# An antibody Fv against an HxlR family regulator

The target was an HxlR family transcriptional regulator from Bacteroidota: MYERKLPVNLDCGLHLFMEVMNGKWKINLIWCIHSGIRRPGELQRKIPKASRRLLDTQLNQLVEHGILFKSRFDQLPLKVEYTLTPLGQTLIPIIELTAQWGEDHRGVLEPLFT

The starting Fv, numbered sequentially along each chain, was: VH: QVQLQESGPGLVKPSETLSLTCTVSGFSISYYDWHWVRQAPGKGLEWLGVIDTDRDTLYNTPFTSRLTISVDTSKNQFSLKLSSVTAADTAVYYCAREFRGYLDHWGQGTLVTVSS VL: EIVLTQSPDFQSVTPKEKVTITCRASQSAYTNLHWYQQKPDQSPKLLIKHANMLHSGIPSRFSGSGSGTDFTLTINSLEAEDAATYYCQQYDAGIITFGQGTKLEIK

Modelled complex:
Amino acid sequence: MYERKLPVNLDCGLHLFMEVMNGKWKINLIWCIHSGIRRPGELQRKIPKASRRLLDTQLNQLVEHGILFKSRFDQLPLKVEYTLTPLGQTLIPIIELTAQWGEDHRGVLEPLFT
Amino acid sequence: QVQLQESGPGLVKPSETLSLTCTVSGFSISYYDWHWVRQAPGKGLEWLGVIDTDRDTLYNTPFTSRLTISVDTSKNQFSLKLSSVTAADTAVYYCAREFRGYLDHWGQGTLVTVSS
Amino acid sequence: EIVLTQSPDFQSVTPKEKVTITCRASQSAYTNLHWYQQKPDQSPKLLIKHANMLHSGIPSRFSGSGSGTDFTLTINSLEAEDAATYYCQQYDAGIITFGQGTKLEIK
Repeated sequence: MYERKLPVNLDCGLHLFMEVMNGKWKINLIWCIHSGIRRPGELQRKIPKASRRLLDTQLNQLVEHGILFKSRFDQLPLKVEYTLTPLGQTLIPIIELTAQWGEDHRGVLEPLFT
Repeated sequence: QVQLQESGPGLVKPSETLSLTCTVSGFSISYYDWHWVRQAPGKGLEWLGVIDTDRDTLYNTPFTSRLTISVDTSKNQFSLKLSSVTAADTAVYYCAREFRGYLDHWGQGTLVTVSS
Repeated sequence: EIVLTQSPDFQSVTPKEKVTITCRASQSAYTNLHWYQQKPDQSPKLLIKHANMLHSGIPSRFSGSGSGTDFTLTINSLEAEDAATYYCQQYDAGIITFGQGTKLEIK
């Protein structure tokens, strides 16, 4: 678990964005939830390289930062779902543009990581 | 430049199986989810089903007993089989690529007529 | 299953006018709602993604708005080439549904 040891830099909007999105899986989690995958076990299945503990940490950070709602349903078995807040929904066009950039440049980028 | 091309018989007899193939060029079929959508003459768009990157399928409820979608990665193709067809299955059939919830690339469509 | 109901089914409109098409979802689609244009004898073409994001290459006279259950496609200053049928589409965990379509005809 990465813990912040220095004060948050609030000098510009990019740093605010990075503080919210600081986490390896946060973009993937937001996108999965937008796509309808809302329960922690299902999210972990979609992101198998991430430990369940790390995903739960990043989900809780997104709730703390006002990006996600966490809903608990008192039924058996206990049901937990995550959904996007209005603030969280404003990230979808931004994330879409980043995904499109990656797809547009796949031929150049993919060989760099294989 | 991504291209999708549907191919298969344009005429199918009632009670037989409608079989179509979508050939994908411009990128690997392995990276995306692939859908079949059809449109009866003069009617709206009807989603049939999807095959995802893990080869899992989801089918629209009316078709669950008759529809099979499969993929052949060696040929960069995915296919549709719809069994026990009737005249109500006459339609233009489209294959489409999904990118994160929307269908950004469509084939040209192929008319399949179910007739004696 | 989310049912999408478009209004109107058909509209005859004059060039240069503003056109509004609505799509109502039977339950929340959040912003995972997309719009397509289909001209006669052509494949559907993506216009708007995620409720309000214009797809690459689509003229700026098209715009989308809404979230949850109520969505709108707007064509500002209609052109003759915009005569087509328009569909909304939602997505939820692999499942797609389309609205019944709205046909625009130019006078």

Every structure and binding effect here was computed, not measured.

## The light-chain loops and the rim

The first variant combined VL N52I and VL M53Q. The asparagine had grazed target P93, while the methionine lay against target P93, E96 and L97. Predicted affinity fell sharply. No reliable pose emerged to explain why, and the starting design remained the template, the best design so far.

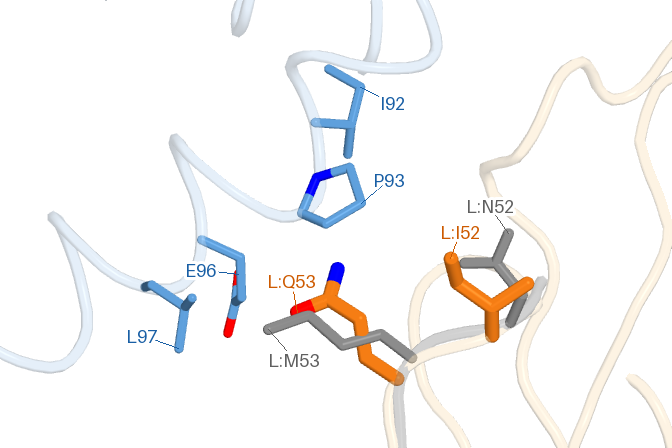
VL N52I and M53Q near target P93, E96 and L97, with old side chains gray, new ones orange and target residues blue. Here and below, any dashes link polar atoms that lie close in one sampled model; the text goes by what most predictions agree on, which may be fewer bonds.

Next came VH Y32V with VL A93V. The tyrosine had hydrogen-bonded to target E103; the alanine touched target G36 and bonded backbone to backbone with target S35. This was a far poorer predicted binder. Without a trustworthy pose, neither edit could be singled out.

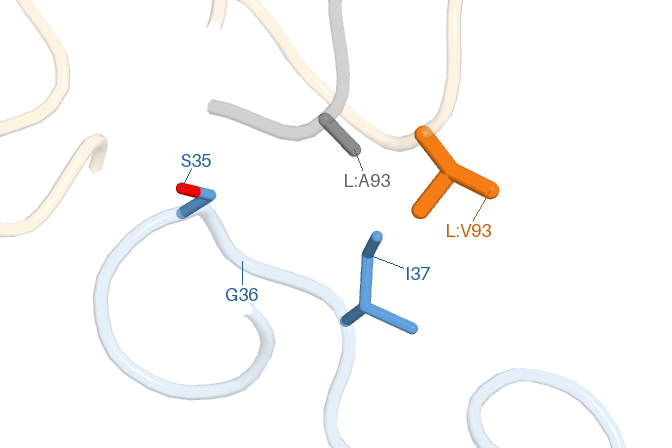
VL A93V beside target S35, G36 and I37.

VL M53I with VL A93G revisited the methionine over target P93, E96 and L97 and the alanine beside target S35 and G36. The pair was expected to reduce affinity. The backbone bond survived, but contacts with target L97 and G36 disappeared, suggesting that the shorter side chains covered too little surface.

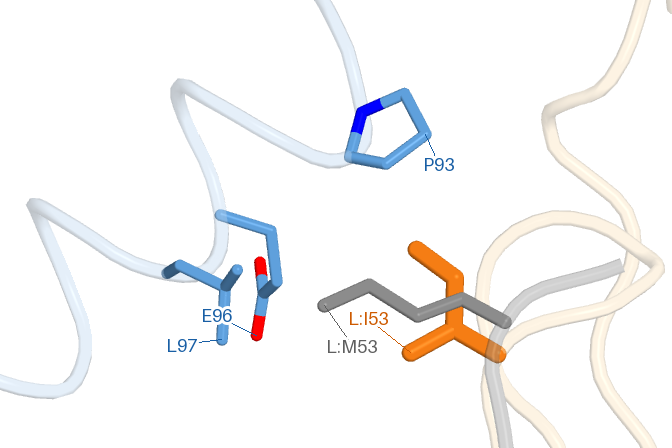
VL M53I with target P93, E96 and L97.

## The heavy-chain loops and their neighbors

VH Y102T replaced a tyrosine that leaned on target E96 and hydrogen-bonded to it. Predicted affinity hardly moved, and the template stayed. Threonine made no stable contact, and VL H50 lost its bond to target E96. New packing by VH F99 and VH R100 against that glutamate may have compensated.

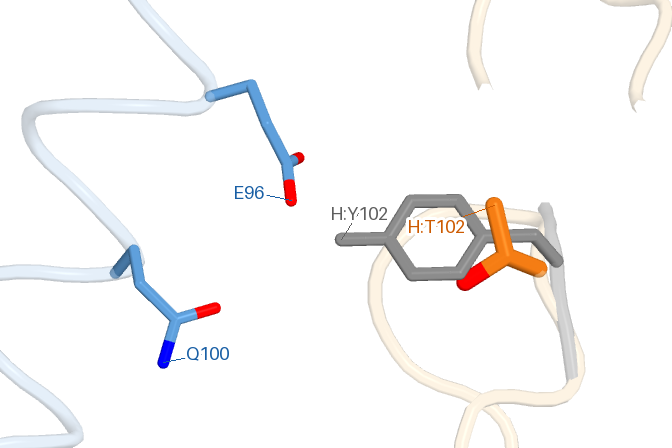
VH Y102T near target E96 and Q100.

VH Y31N and VL Y91N exchanged tyrosines resting on target R106 and S35, respectively. The variant was about level in predicted affinity and was not kept. Both asparagines only brushed those partners, so neither ring seemed essential here.

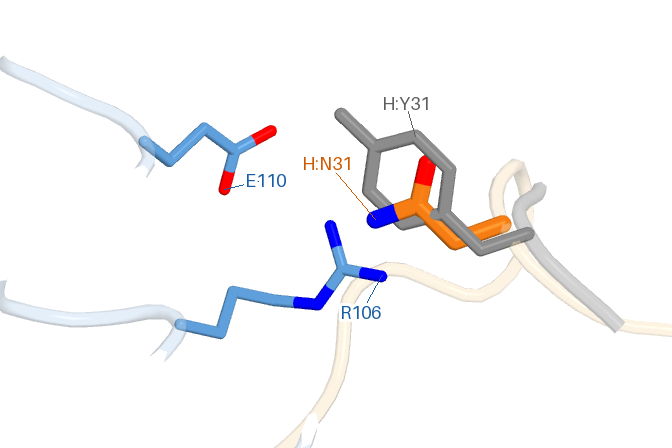
VH Y31N near target R106 and E110.

VH R100M changed an arginine lying against target W31. Predicted affinity rose, and this became the template. Methionine kept that contact and added target E96 and A99, although VL M53 lost touch with target L97. A flexible, uncharged chain probably suited the tryptophan and alanine better than a charged one.

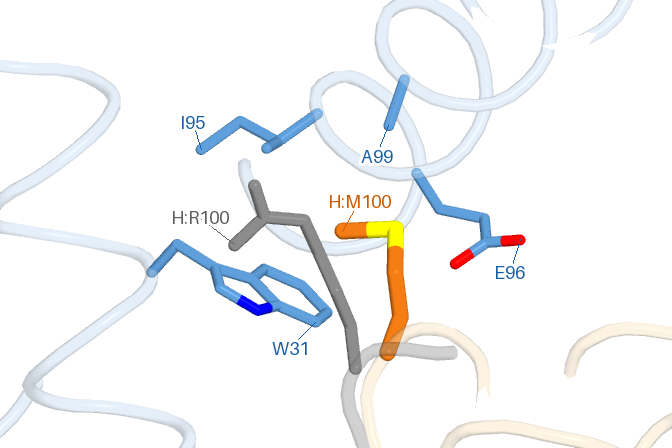
VH R100M among target W31, I95, E96 and A99.

## Around the target's helices

VL M53G removed the side chain covering target P93 and E96. The result was a poorer predicted binder. Glycine held no lasting contact, so lost packing was a likely cause, perhaps along with a looser loop.

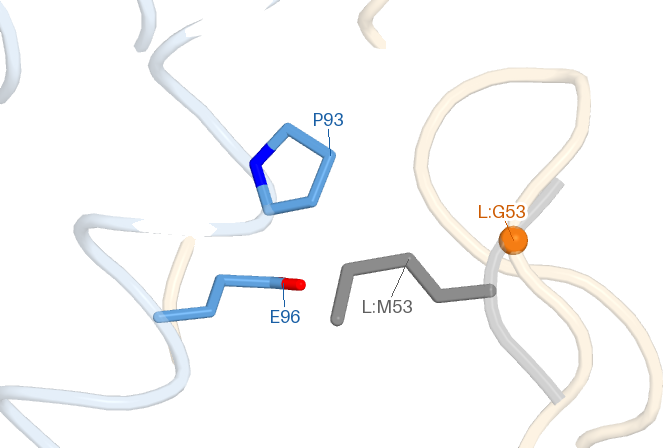
VL M53G beside target P93 and E96.

VH Y31H came together with VL D92N. In this template the tyrosine touched target R106 and hydrogen-bonded to target E110, while the aspartate formed a salt bridge with target R38. The pair was expected to enhance affinity, and both edits were carried forward. Histidine retained only the packing on target R106, and asparagine skimmed target S35, G36 and R38. These contacts did not explain the gain or show which edit supplied it.

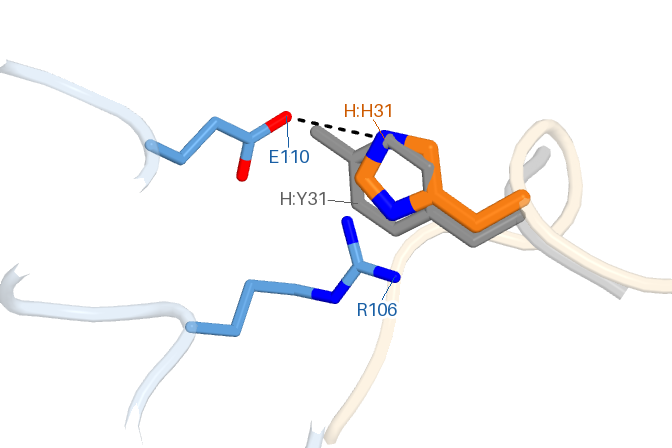
VH Y31H with target R106 and E110.

In the framework, VL K49N replaced a lysine salt-bridged to target E96. Predicted affinity fell. Asparagine scarcely reached the glutamate, and neighboring VL H50 lost its hydrogen bonds to target H34 and E96. The long, positive lysine probably both matched the charge and helped position its neighbor.

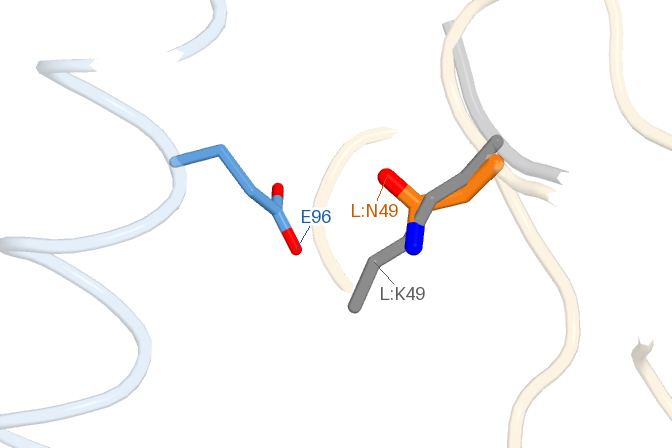
VL K49N facing target E96.

VL T31Y enlarged a residue that lightly touched target H34 and Q89. This made a poorer predicted binder. The ring did settle against target Q89, so the contacts left the loss unexplained; its bulk may have been awkward there.

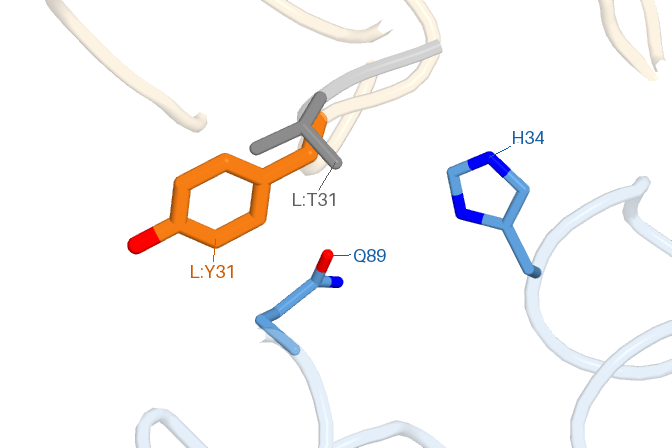
VL T31Y near target H34 and Q89.

VH Y32F took the hydroxyl from a tyrosine that both pressed against and hydrogen-bonded to target E103. Predicted affinity was essentially unchanged, and the template kept tyrosine. Phenylalanine preserved the packing, suggesting that the hydrogen bond contributed little.

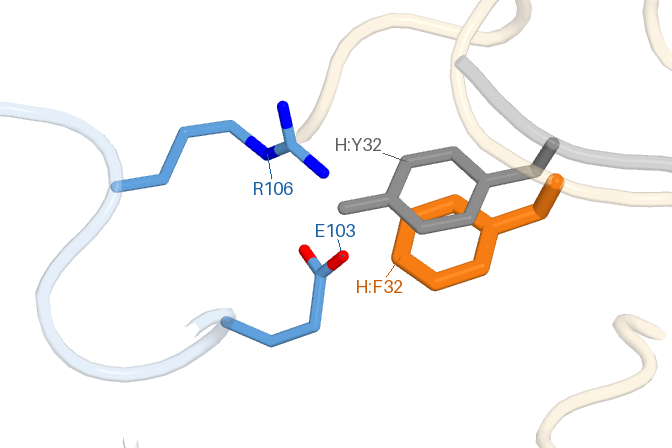
VH Y32F beside target E103 and R106.

## The patch at target W31, H34 and S35

VH G101D put a side chain where glycine had only grazed target W31. Predicted affinity rose, giving a new template. Aspartate nestled against target W31 and S35 and hydrogen-bonded to the serine. Those gains apparently outweighed VL H50 losing its contact with target E96.

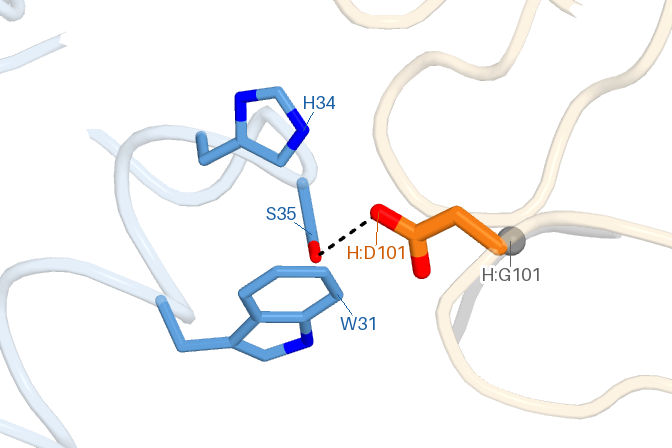
VH G101D with target W31, H34 and S35.

VH M100I was paired with VL H50K. The methionine had touched target W31, E96 and A99; the histidine lay against target W31 and I92 and hydrogen-bonded to target H34. Predicted affinity dropped steeply. Isoleucine kept the same partners, whereas lysine gained a salt bridge to target E96 but gave up the tryptophan contact and the histidine's hydrogen bond. VL N32 also lost its bond to the backbone of target H34, although VL T31 gained one to that residue. The rearrangement cast suspicion on the lysine, but neither edit was tested alone.

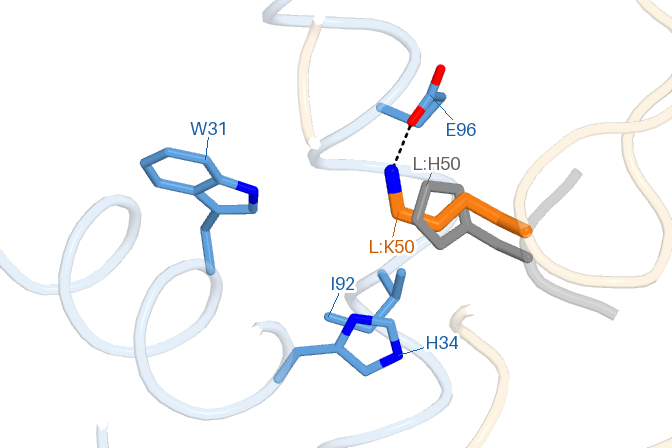
VL H50K among target W31, H34, I92 and E96.

Another variant joined VH Y102F to VL T31Y. The tyrosine had packed against and bonded to target E96, and the threonine brushed target H34, Q89 and I92. Together the edits were expected to reduce affinity. Phenylalanine hardly met the glutamate, the new tyrosine again rested on target Q89, and VL M53 lost a contact with target L97 that it had regained. Since VL T31Y had lowered predicted affinity alone, it may have been enough here too.

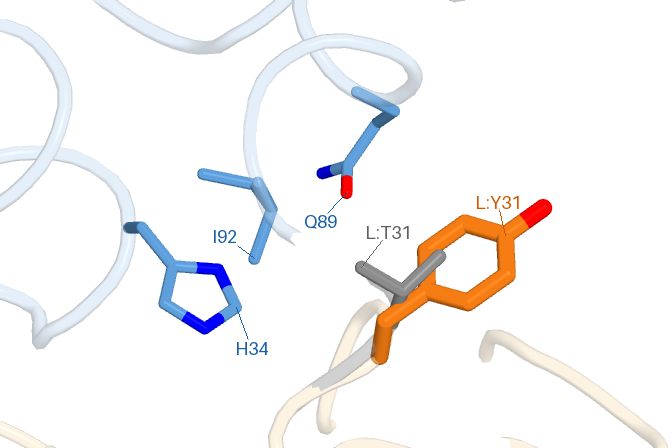
VL T31Y beside target H34, Q89 and I92.

VL Y91W enlarged the ring resting on target S35. It yielded a poorer predicted binder. Tryptophan kept the packing and added a hydrogen bond to that serine's backbone, so the contacts offered no explanation, though crowding was possible.

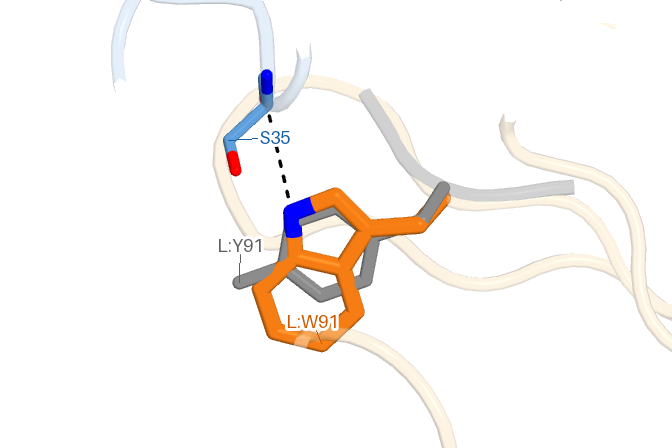
VL Y91W next to target S35.

## The whole interface

The best design carried VH Y31H, VH R100M, VH G101D and VL D92N. It was a far better predicted binder than the start, with a confidently modelled interface.

Its sequence was: VH: QVQLQESGPGLVKPSETLSLTCTVSGFSISHYDWHWVRQAPGKGLEWLGVIDTDRDTLYNTPFTSRLTISVDTSKNQFSLKLSSVTAADTAVYYCAREFMDYLDHWGQGTLVTVSS VL: EIVLTQSPDFQSVTPKEKVTITCRASQSAYTNLHWYQQKPDQSPKLLIKHANMLHSGIPSRFSGSGSGTDFTLTINSLEAEDAATYYCQQYNAGIITFGQGTKLEIK

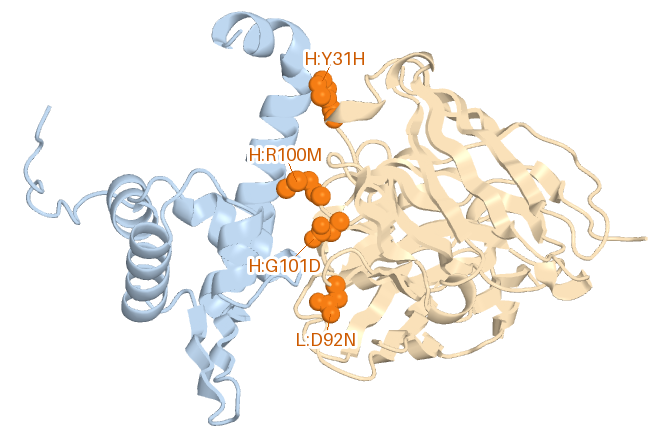
The final complex, with the target pale blue, the binder pale orange and side chains that differ from the start as orange spheres.

So what did this target want? At the center, the predictions favored a flexible hydrophobic residue at VH 100, against target W31 and A99, and a small hydrogen-bond acceptor, aspartate, at VH 101 beside target S35. They favored keeping a positive lysine at VL 49 for target E96 and a long methionine at VL 53 over target P93. Histidine at VL 50 and alanine at VL 93 also looked worth keeping, though that evidence came from paired edits.

Toward the rim, VH H31 and VL N92 were favored as a pair, while the hydrogen bonds from VH Y32 and VH Y102 appeared dispensable. The predictions argued against shortening VL 49 or VL 53 and against adding bulk at VL 31 or VL 91, even where the larger residue made a new contact.